# Minibinder designs against an iron chaperone from Actinomycetes

The target is an iron chaperone from Actinomycetes, possibly a single domain of it.

Target sequence: MDVDEYMAGVPAERRAVLEEVRTLCQRELTGFTEVIAYRMPSYLREGVAEVAFASQRQYISLYFLRRDVLDAHNLTGLDVGKGCIRYRRPEAIDLGLIRALLAATAASTGPVC

Starting minibinder: PEFEEIAKEVIEALASGDAEKVLEIFVEHKMTKEELEEILEYVEDDEDLLDMFRDVIMYYLMNQ

A model of the two together, with the target as the first chain:
């Protein structure tokens, strides 16, 4: 399975916004490789996963593995799990915030952990 | 412990909803990407377990 096939299987109500998220990932994460890892679209730099997203049964999960990136942004009011931001409604995704997190990831050059 | 025993322990913890136990198992055994992907094959048909498992995997990788 590749990411195109993954996107085709996303529920219709989530597909439009996740295509926007994918577009932002591809645009902002210059030099990253887009692959399927852990059964979801993942973005790797030098073999290390730094960003991923998944359409899960009850919510959408967006993963940002750089702690400093998450710590530098105001995530108040969001459902922040361990290393992820969860969205039960696709319309709640703030693409401006997602773009900011992706840009910060791309600008970071040290080890992820 | 053999990989199959570790995988069973992970799956049992996932089934009980104990994400902290799953993480403890990952840390204790220094689980690799390949091992995590292999365990994923056992749970990929159970969306709730798969969802929890991915969350724990990503947290584990974030904190290595």

All structures and binding outcomes here are computational predictions, and none has been measured.

## 1. Lys33→Gln

The first substitution is Lys33→Gln, in the binder's third helix, where the lysine only grazes the target's Tyr38. It is predicted to make little difference to binding. Glutamine sits more closely against the tyrosine, and the binder's Leu36 joins it, but these contacts appear to add little. The starting design remains the current lead.

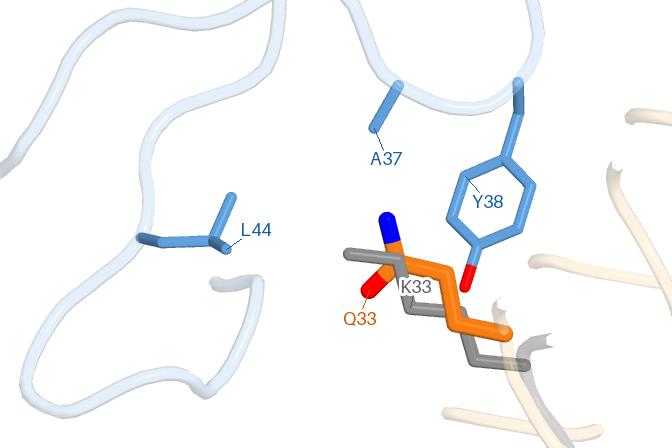
Lys33→Gln near the target's Ala37 and Tyr38, with the old side chain in gray, the new one in orange and target residues in blue. Throughout, dashed lines are the polar contacts of just the one model drawn; the discussion ignores those that don't recur across predictions.

## 2. Glu41→Asp and Asp55→Thr

The binder's Glu41, in the third helix, just reaches the target's Arg39. Asp55, in the fourth, hydrogen-bonds to the target's Tyr59 and Tyr63 and forms a salt bridge with Arg86. Together, Glu41→Asp and Asp55→Thr are expected to weaken binding.

Asp41 gains a salt bridge with Arg39, while Thr55 trades the aspartate's partners for the target's Lys82, bonding to its backbone. The binder shifts, losing Glu37's hydrogen bond to the target's Tyr38 backbone and Asp48's salt bridge to its Arg57. Losing the carboxylate at 55 is a plausible cause, though neither substitution is tried alone. Both are dropped.

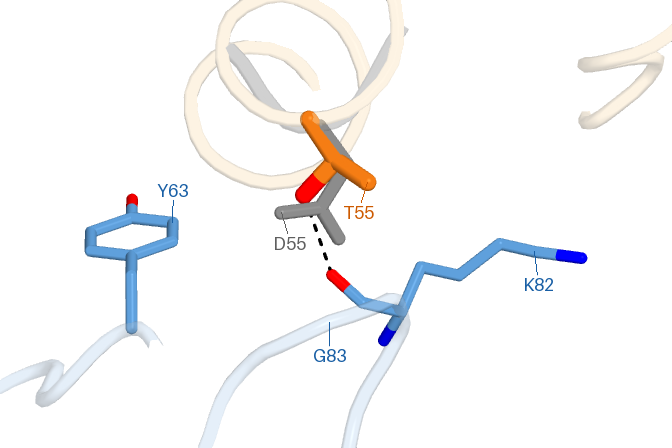
Asp55→Thr near the target's Tyr63, Lys82 and Gly83, with the old binder laid onto the new pose.

## 3. Leu40→Glu and Leu50→Met

Leu40, in the binder's third helix, rests against the target's Tyr38, and Leu50, in the fourth, brushes Arg39. Adding Leu40→Glu and Leu50→Met should make binding weaker, according to the prediction.

Glu40 still touches Tyr38 and pairs with Arg39, while Met50 makes only a glancing contact with Tyr38. The tyrosine loses its backbone bond to the binder's Glu37 and its contact with Met58. The new salt bridge may not repay this disturbance, and the pair is left behind.

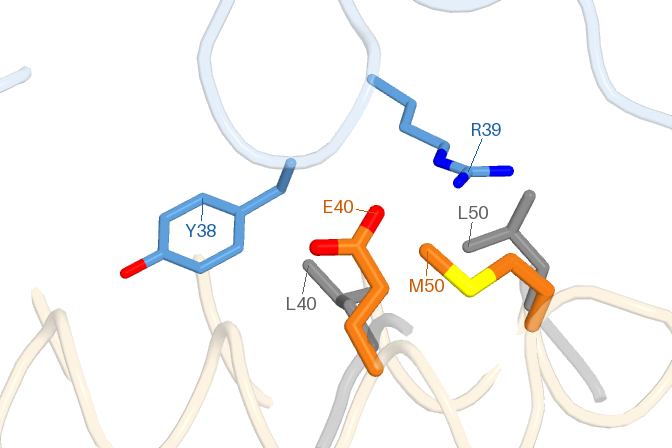
Leu40→Glu and Leu50→Met beside the target's Tyr38 and Arg39.

## 4. Glu47→Ala

Next is Glu47→Ala, in the binder's fourth helix, where the glutamate lies against the target's Arg57. Predicted binding is about the same. Alanine keeps the contact, and since the salt bridge to Arg57 comes from the binder's Asp48, the charge at 47 seems dispensable. The current lead stands.

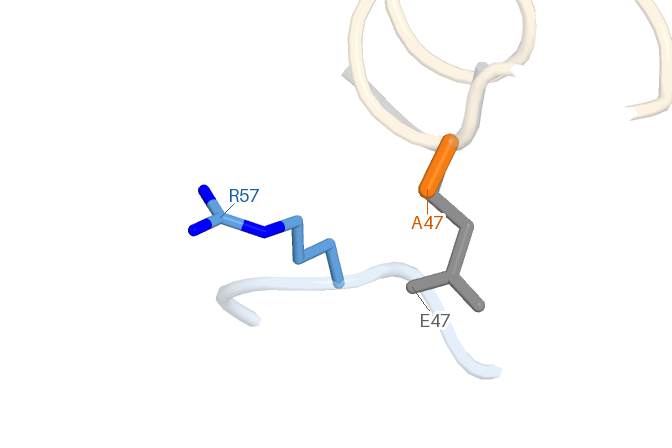
Glu47→Ala beside the target's Arg57.

## 5. Arg54→Glu

Arg54, in the middle of the binder's fourth helix, contacts the target's Tyr38 and Met40 and hydrogen-bonds to Gln56. Arg54→Glu is expected to weaken binding. The design cannot be placed reliably on the target, so its contacts are unknown. Glutamate may suit this site poorly because it cannot donate hydrogen bonds and puts another negative charge near the binder's Asp51 and Asp55. Arg54 stays.

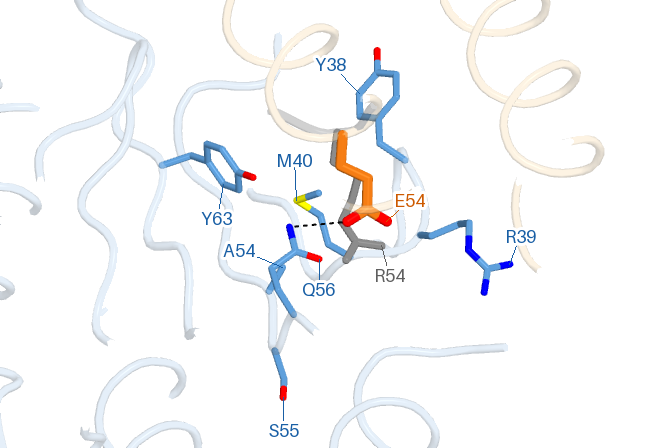
Arg54→Glu with the target's Tyr38, Met40 and Gln56 among the surrounding residues.

## 6. Glu44→His

Glu44, in the binder's third helix, forms a salt bridge with the target's Arg39. With Glu44→His added, modelled binding should be little different. Histidine lies against Arg39, the binder's Glu41 takes over the salt bridge, and its Arg54 bonds to the backbone of the target's Tyr38 and Arg39. An acid at 44 therefore seems unnecessary, but the current lead is unchanged.

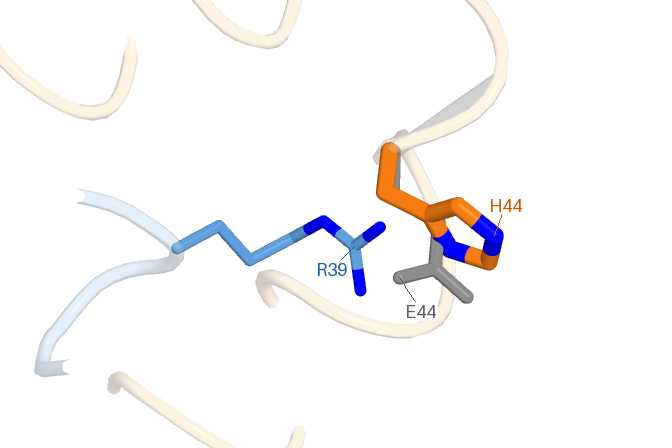
Glu44→His beside the target's Arg39.

## 7. Tyr59→Glu and Met62→Arg

Consider Tyr59→Glu and Met62→Arg, toward the end of the binder's fourth helix. The tyrosine leans on the target's Lys82, and the methionine touches Leu65, Arg67 and Gly83. The pair is predicted to help binding.

Glu59 keeps the contact with Lys82 and adds a salt bridge. Arg62 retains the methionine's partners and also reaches Lys82, although it brings positive charge close to Arg67. The binder's Met58 slips off the target's Tyr38. The salt bridge is an appealing explanation, but this design cannot separate the two substitutions. It becomes the current lead, carrying both.

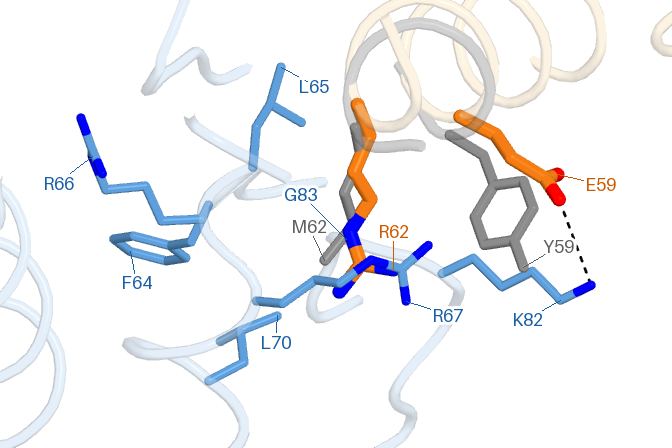
Tyr59→Glu and Met62→Arg near the target's Leu65, Arg67, Lys82 and Gly83.

## 8. Glu44→Lys

In the current lead, the binder's Glu44 still pairs with the target's Arg39. Glu44→Lys is expected to improve binding. Lysine lies along Arg39, replacing a salt bridge with neighboring like charges, so the contacts do not explain the gain. As with histidine, the position appears not to need an acid. Lys44 is carried forward in the new current lead.

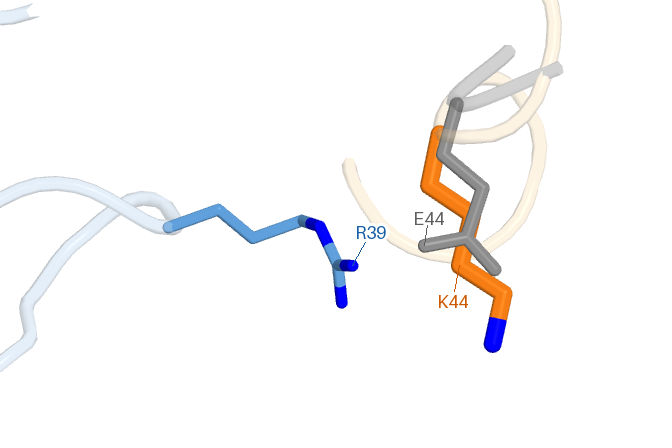
Glu44→Lys beside the target's Arg39.

## 9. Arg54→Gln

The binder's Arg54 now hydrogen-bonds to the target's Gln56 and to the backbone of Tyr38 and Arg39, and it touches Met40 and Ala54. Adding Arg54→Gln should make predicted binding tighter.

Glutamine keeps the bonds to the Tyr38 backbone and Gln56, along with the Met40 contact. The binder's Leu36 also settles against Tyr38, and its Asp51 gains a backbone hydrogen bond with Gln56. Glutamine is about the size of glutamate but is neutral and can donate hydrogen bonds, which suggests the site needs a donor without needing arginine's length or charge. This design becomes the current lead.

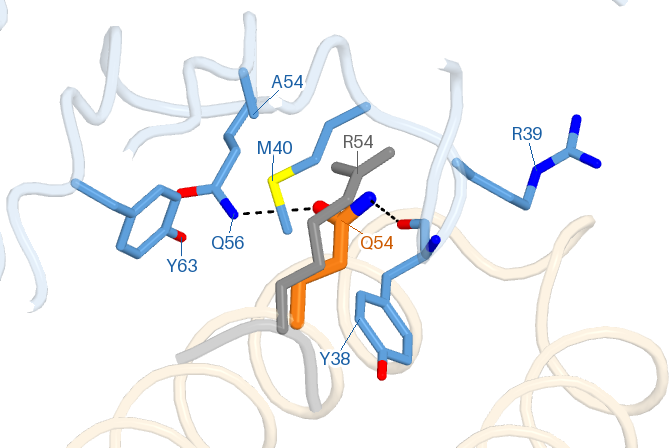
Arg54→Gln among the target's Tyr38, Arg39, Met40 and Gln56.

## 10. Leu40→Gln

Now take Leu40→Gln, where the binder's leucine rests against the target's Tyr38 and Arg39. It is predicted to hurt binding. Glutamine touches both residues and even adds a hydrogen bond to the Tyr38 backbone. A nonpolar side chain is probably worth more beside the aromatic ring than that bond, a reading consistent with the earlier Glu40 design. Leu40 is retained.

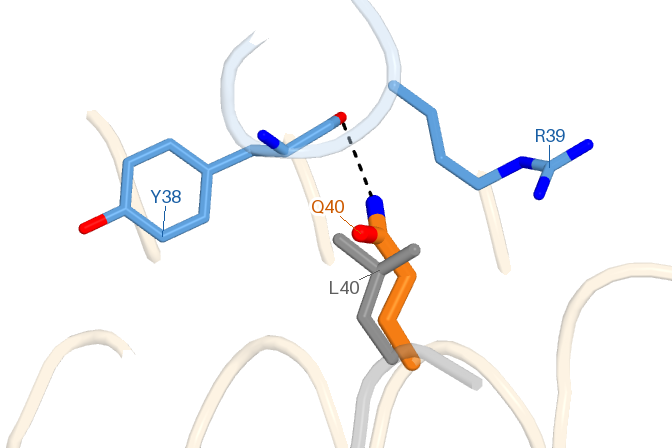
Leu40→Gln beside the target's Tyr38 and Arg39.

## 11. Glu47→Ala

The binder's Glu47 still lies against the target's Arg57, now in a lead that carries Lys44, Gln54, Glu59 and Arg62. Here Glu47→Ala is expected to leave binding much as it is. Alanine again maintains the contact, reinforcing the impression that the carboxylate contributes little. The current lead keeps Glu47.

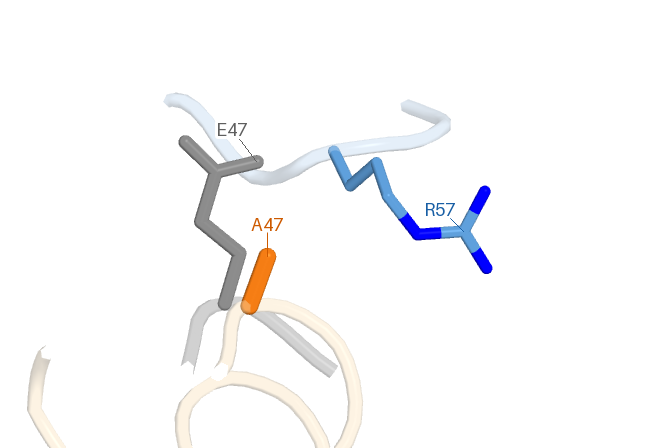
Glu47→Ala in the updated binder, next to the target's Arg57.

## 12. Glu24→Ala

Glu24, in the binder's second helix, has no consistent contact with the target. Adding Glu24→Ala should make no real difference to computed binding. Alanine suits a helix and is likewise clear of the target, which probably accounts for the result. It is not carried forward.

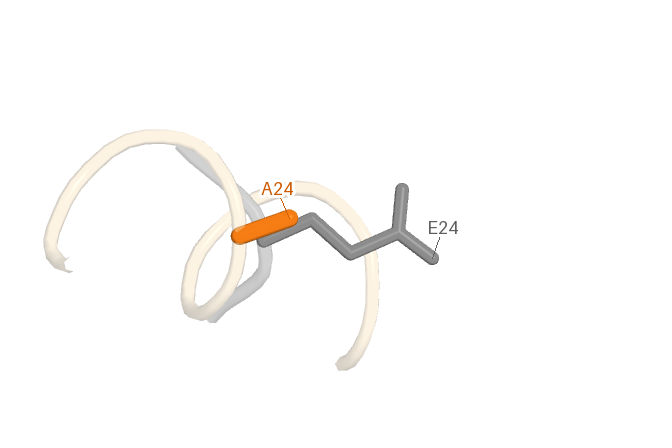
Glu24→Ala, with no target residue close enough to draw.

## 13. Lys33→Trp and Asn63→Glu

This design combines Lys33→Trp and Asn63→Glu. The binder's Lys33 now rests on the target's Tyr38, and Asn63, at the end of the fourth helix, hydrogen-bonds to Arg67. The combination is predicted to hurt binding.

Tryptophan stays against Tyr38, but Glu63 only skims Arg67 and Cys113, forming no salt bridge to replace the hydrogen bond. The binder's Glu41 also loses its salt bridge with the target's Arg39. Either the bulky ring or the lost bond at 63 could be responsible, and neither substitution is kept.

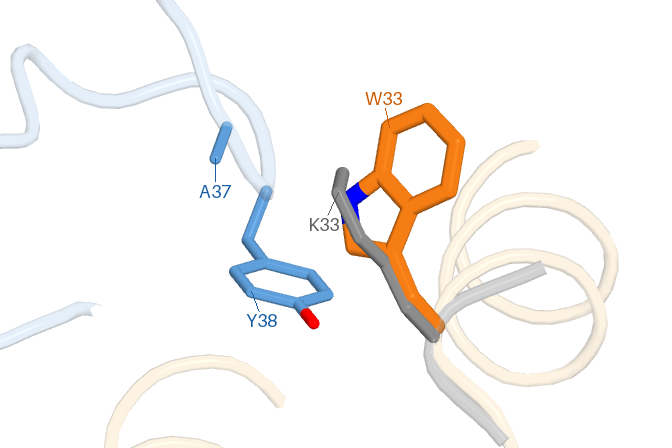
Lys33→Trp near the target's Ala37 and Tyr38.

## 14. Lys30→Arg

Lys30 sits in a binder loop and makes no lasting contact with the target. Lys30→Arg is expected to leave binding essentially as is. Arginine preserves the charge and finds no regular partner on the target either, so the interface has little reason to respond. The current lead stands.

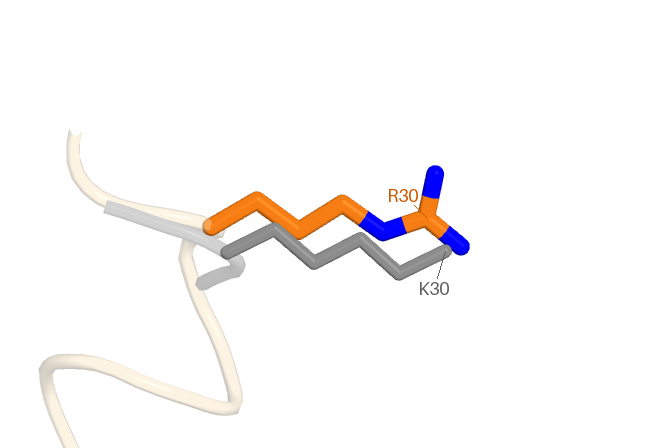
Lys30→Arg, with no target residue within drawing range.

## 15. Arg62→Met

The binder's Arg62 touches the target's Leu65, Lys82 and Gly83 and lies against the like-charged Arg67. Restoring the starting residue with Arg62→Met should leave predicted binding about the same.

Methionine keeps the contacts with Leu65, Lys82 and Gly83 while giving up Arg67. Either long side chain seems able to cover this patch. That points to Tyr59→Glu as the likely source of the gain in design 7, although the binder has changed elsewhere since. The current lead retains Arg62.

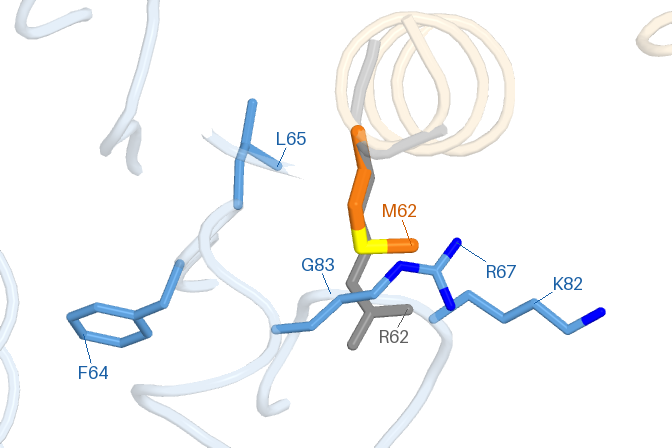
Arg62→Met near the target's Leu65, Arg67, Lys82 and Gly83.

## 16. Lys33→Gly and Ile57→Val

Next come Lys33→Gly and Ile57→Val, in the binder's third and fourth helices, where both original residues touch the target's Tyr38. Together they are predicted to change binding very little.

Glycine nearly loses contact with the ring, while valine maintains it. The salt bridge from the binder's Glu41 to the target's Arg39 disappears without evident cost. Position 33 looks peripheral, and a slightly smaller branched side chain seems adequate at 57. The current lead is unchanged.

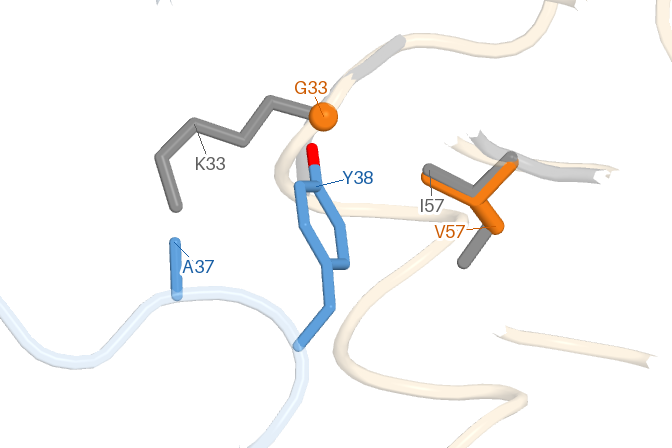
Lys33→Gly and Ile57→Val near the target's Ala37 and Tyr38.

## 17. Lys44→Leu and Ile57→Phe

The binder's Lys44 lies along the target's Arg39, and Ile57 sits against Tyr38. Lys44→Leu and Ile57→Phe together are expected to weaken binding sharply.

Each new residue keeps its predecessor's partner, but the surroundings loosen. The binder's Leu36 leaves Tyr38, Glu37 loses its bond to that residue's backbone, and Glu41 no longer pairs with Arg39. Phenylalanine may crowd a space that fits isoleucine or valine, though leucine at 44 could also be to blame. Both are discarded.

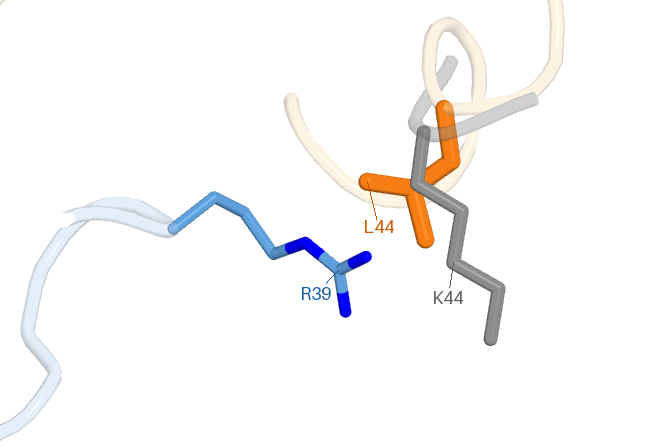
Lys44→Leu beside the target's Arg39.

## 18. Leu40→Lys and Glu47→Leu

The binder's Leu40 contacts the target's Tyr38 and Arg39, and Glu47 contacts Arg57. Adding Leu40→Lys and Glu47→Leu should make modelled binding much weaker.

No dependable bound arrangement emerges, so any explanation is tentative. Lysine removes a nonpolar partner from Tyr38 and could repel Arg39, which fits the other polar replacements at 40. However, tolerance of alanine at 47 does not guarantee tolerance of leucine. The pair is not adopted.

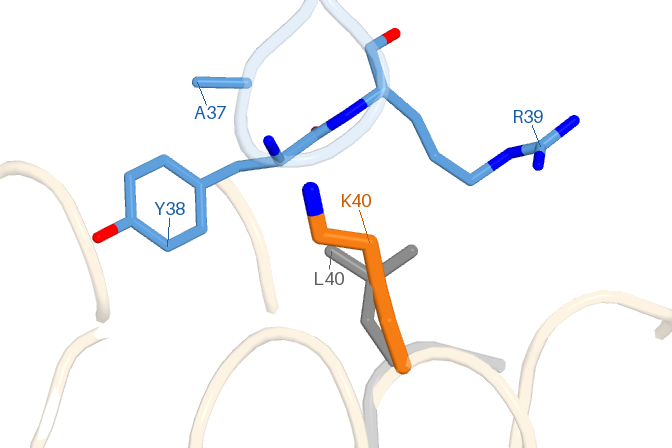
Leu40→Lys near the target's Ala37, Tyr38 and Arg39, with the variant laid onto the earlier design's pose.

## 19. Ser16→Asn

Consider Ser16→Asn, in the binder's first helix, where serine has no regular contact with the target. It is predicted to leave binding about the same. Asparagine also stays out of the interface, so this polar exchange probably goes unfelt there. The current lead stands.

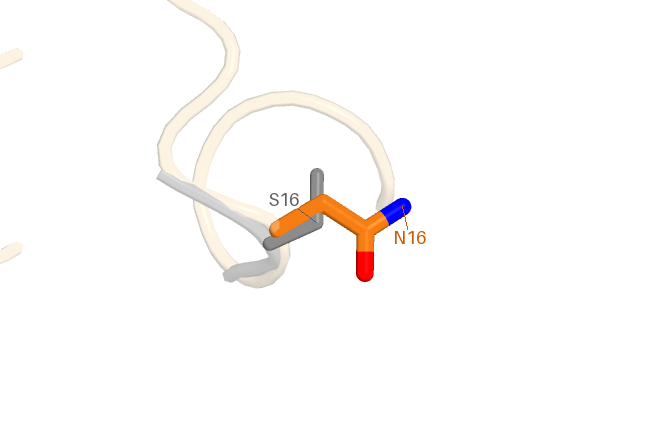
Ser16→Asn, with no target residue near enough to show.

## The best design and what the target wants

The best overall is design 9, which carries Glu44→Lys, Arg54→Gln, Tyr59→Glu and Met62→Arg. It is predicted to bind far better than the starting design, and its interface is modelled with confidence.

Final sequence: PEFEEIAKEVIEALASGDAEKVLEIFVEHKMTKEELEEILEYVKDDEDLLDMFQDVIMEYLRNQ

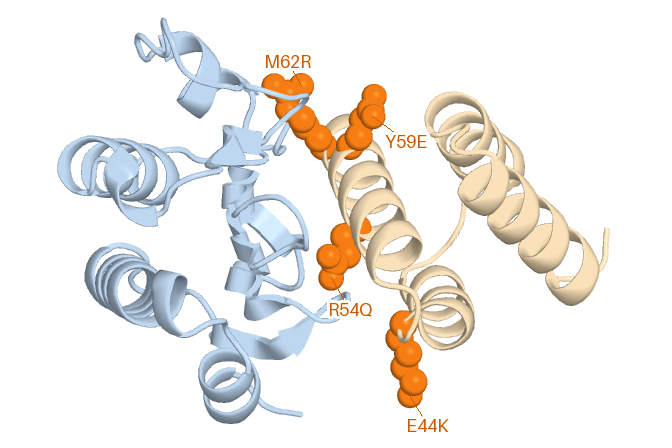
The whole final complex, with the target in pale blue, the binder in pale orange and the side chains that differ from the start as orange spheres.

The predictions favor a close, largely nonpolar fit around the target's Tyr38, supplied by the binder's Leu36, Leu40, Ile57, Met58 and Leu61. Met58 also reaches the target's Met40, Tyr63 and Leu65. Leucine is preferred at 40, and isoleucine or valine appears to suit 57. The Tyr38 backbone takes hydrogen bonds from the binder's Glu37 and Gln54, and every design modelled as losing the Glu37 bond fares worse. At 54, neutral glutamine is the best residue tried, also engaging the target's Met40 and Gln56.

Along the fourth helix, the favored design offers acids to the target's basic residues: Asp48 to Arg57, Asp55 to Arg86 and Glu59 to Lys82. The binder's Asp51 and Asn63 add hydrogen bonds to the target's Gln56 and Arg67, respectively, although neither these residues nor Asp48 and Asp55 are tested alone. Charge matching is not a universal guide, since lysine is preferred at 44 despite facing the target's Arg39. Position 62 accepts arginine or methionine, 47 accepts alanine, and 33 tolerates glutamine or glycine. The substitutions tried at 16, 24 and 30, away from the interface, offer no predicted gain.

The predictions argue against polar or charged residues at 40 and against glutamate at 54. They also suggest caution with threonine at 55, glutamate at 63, leucine at 44 or 47, and large aromatics at 33 or 57, though each appears only in a paired design. Above all, they favor preserving the fit around the target's Tyr38 over adding a hydrogen bond or salt bridge at its expense.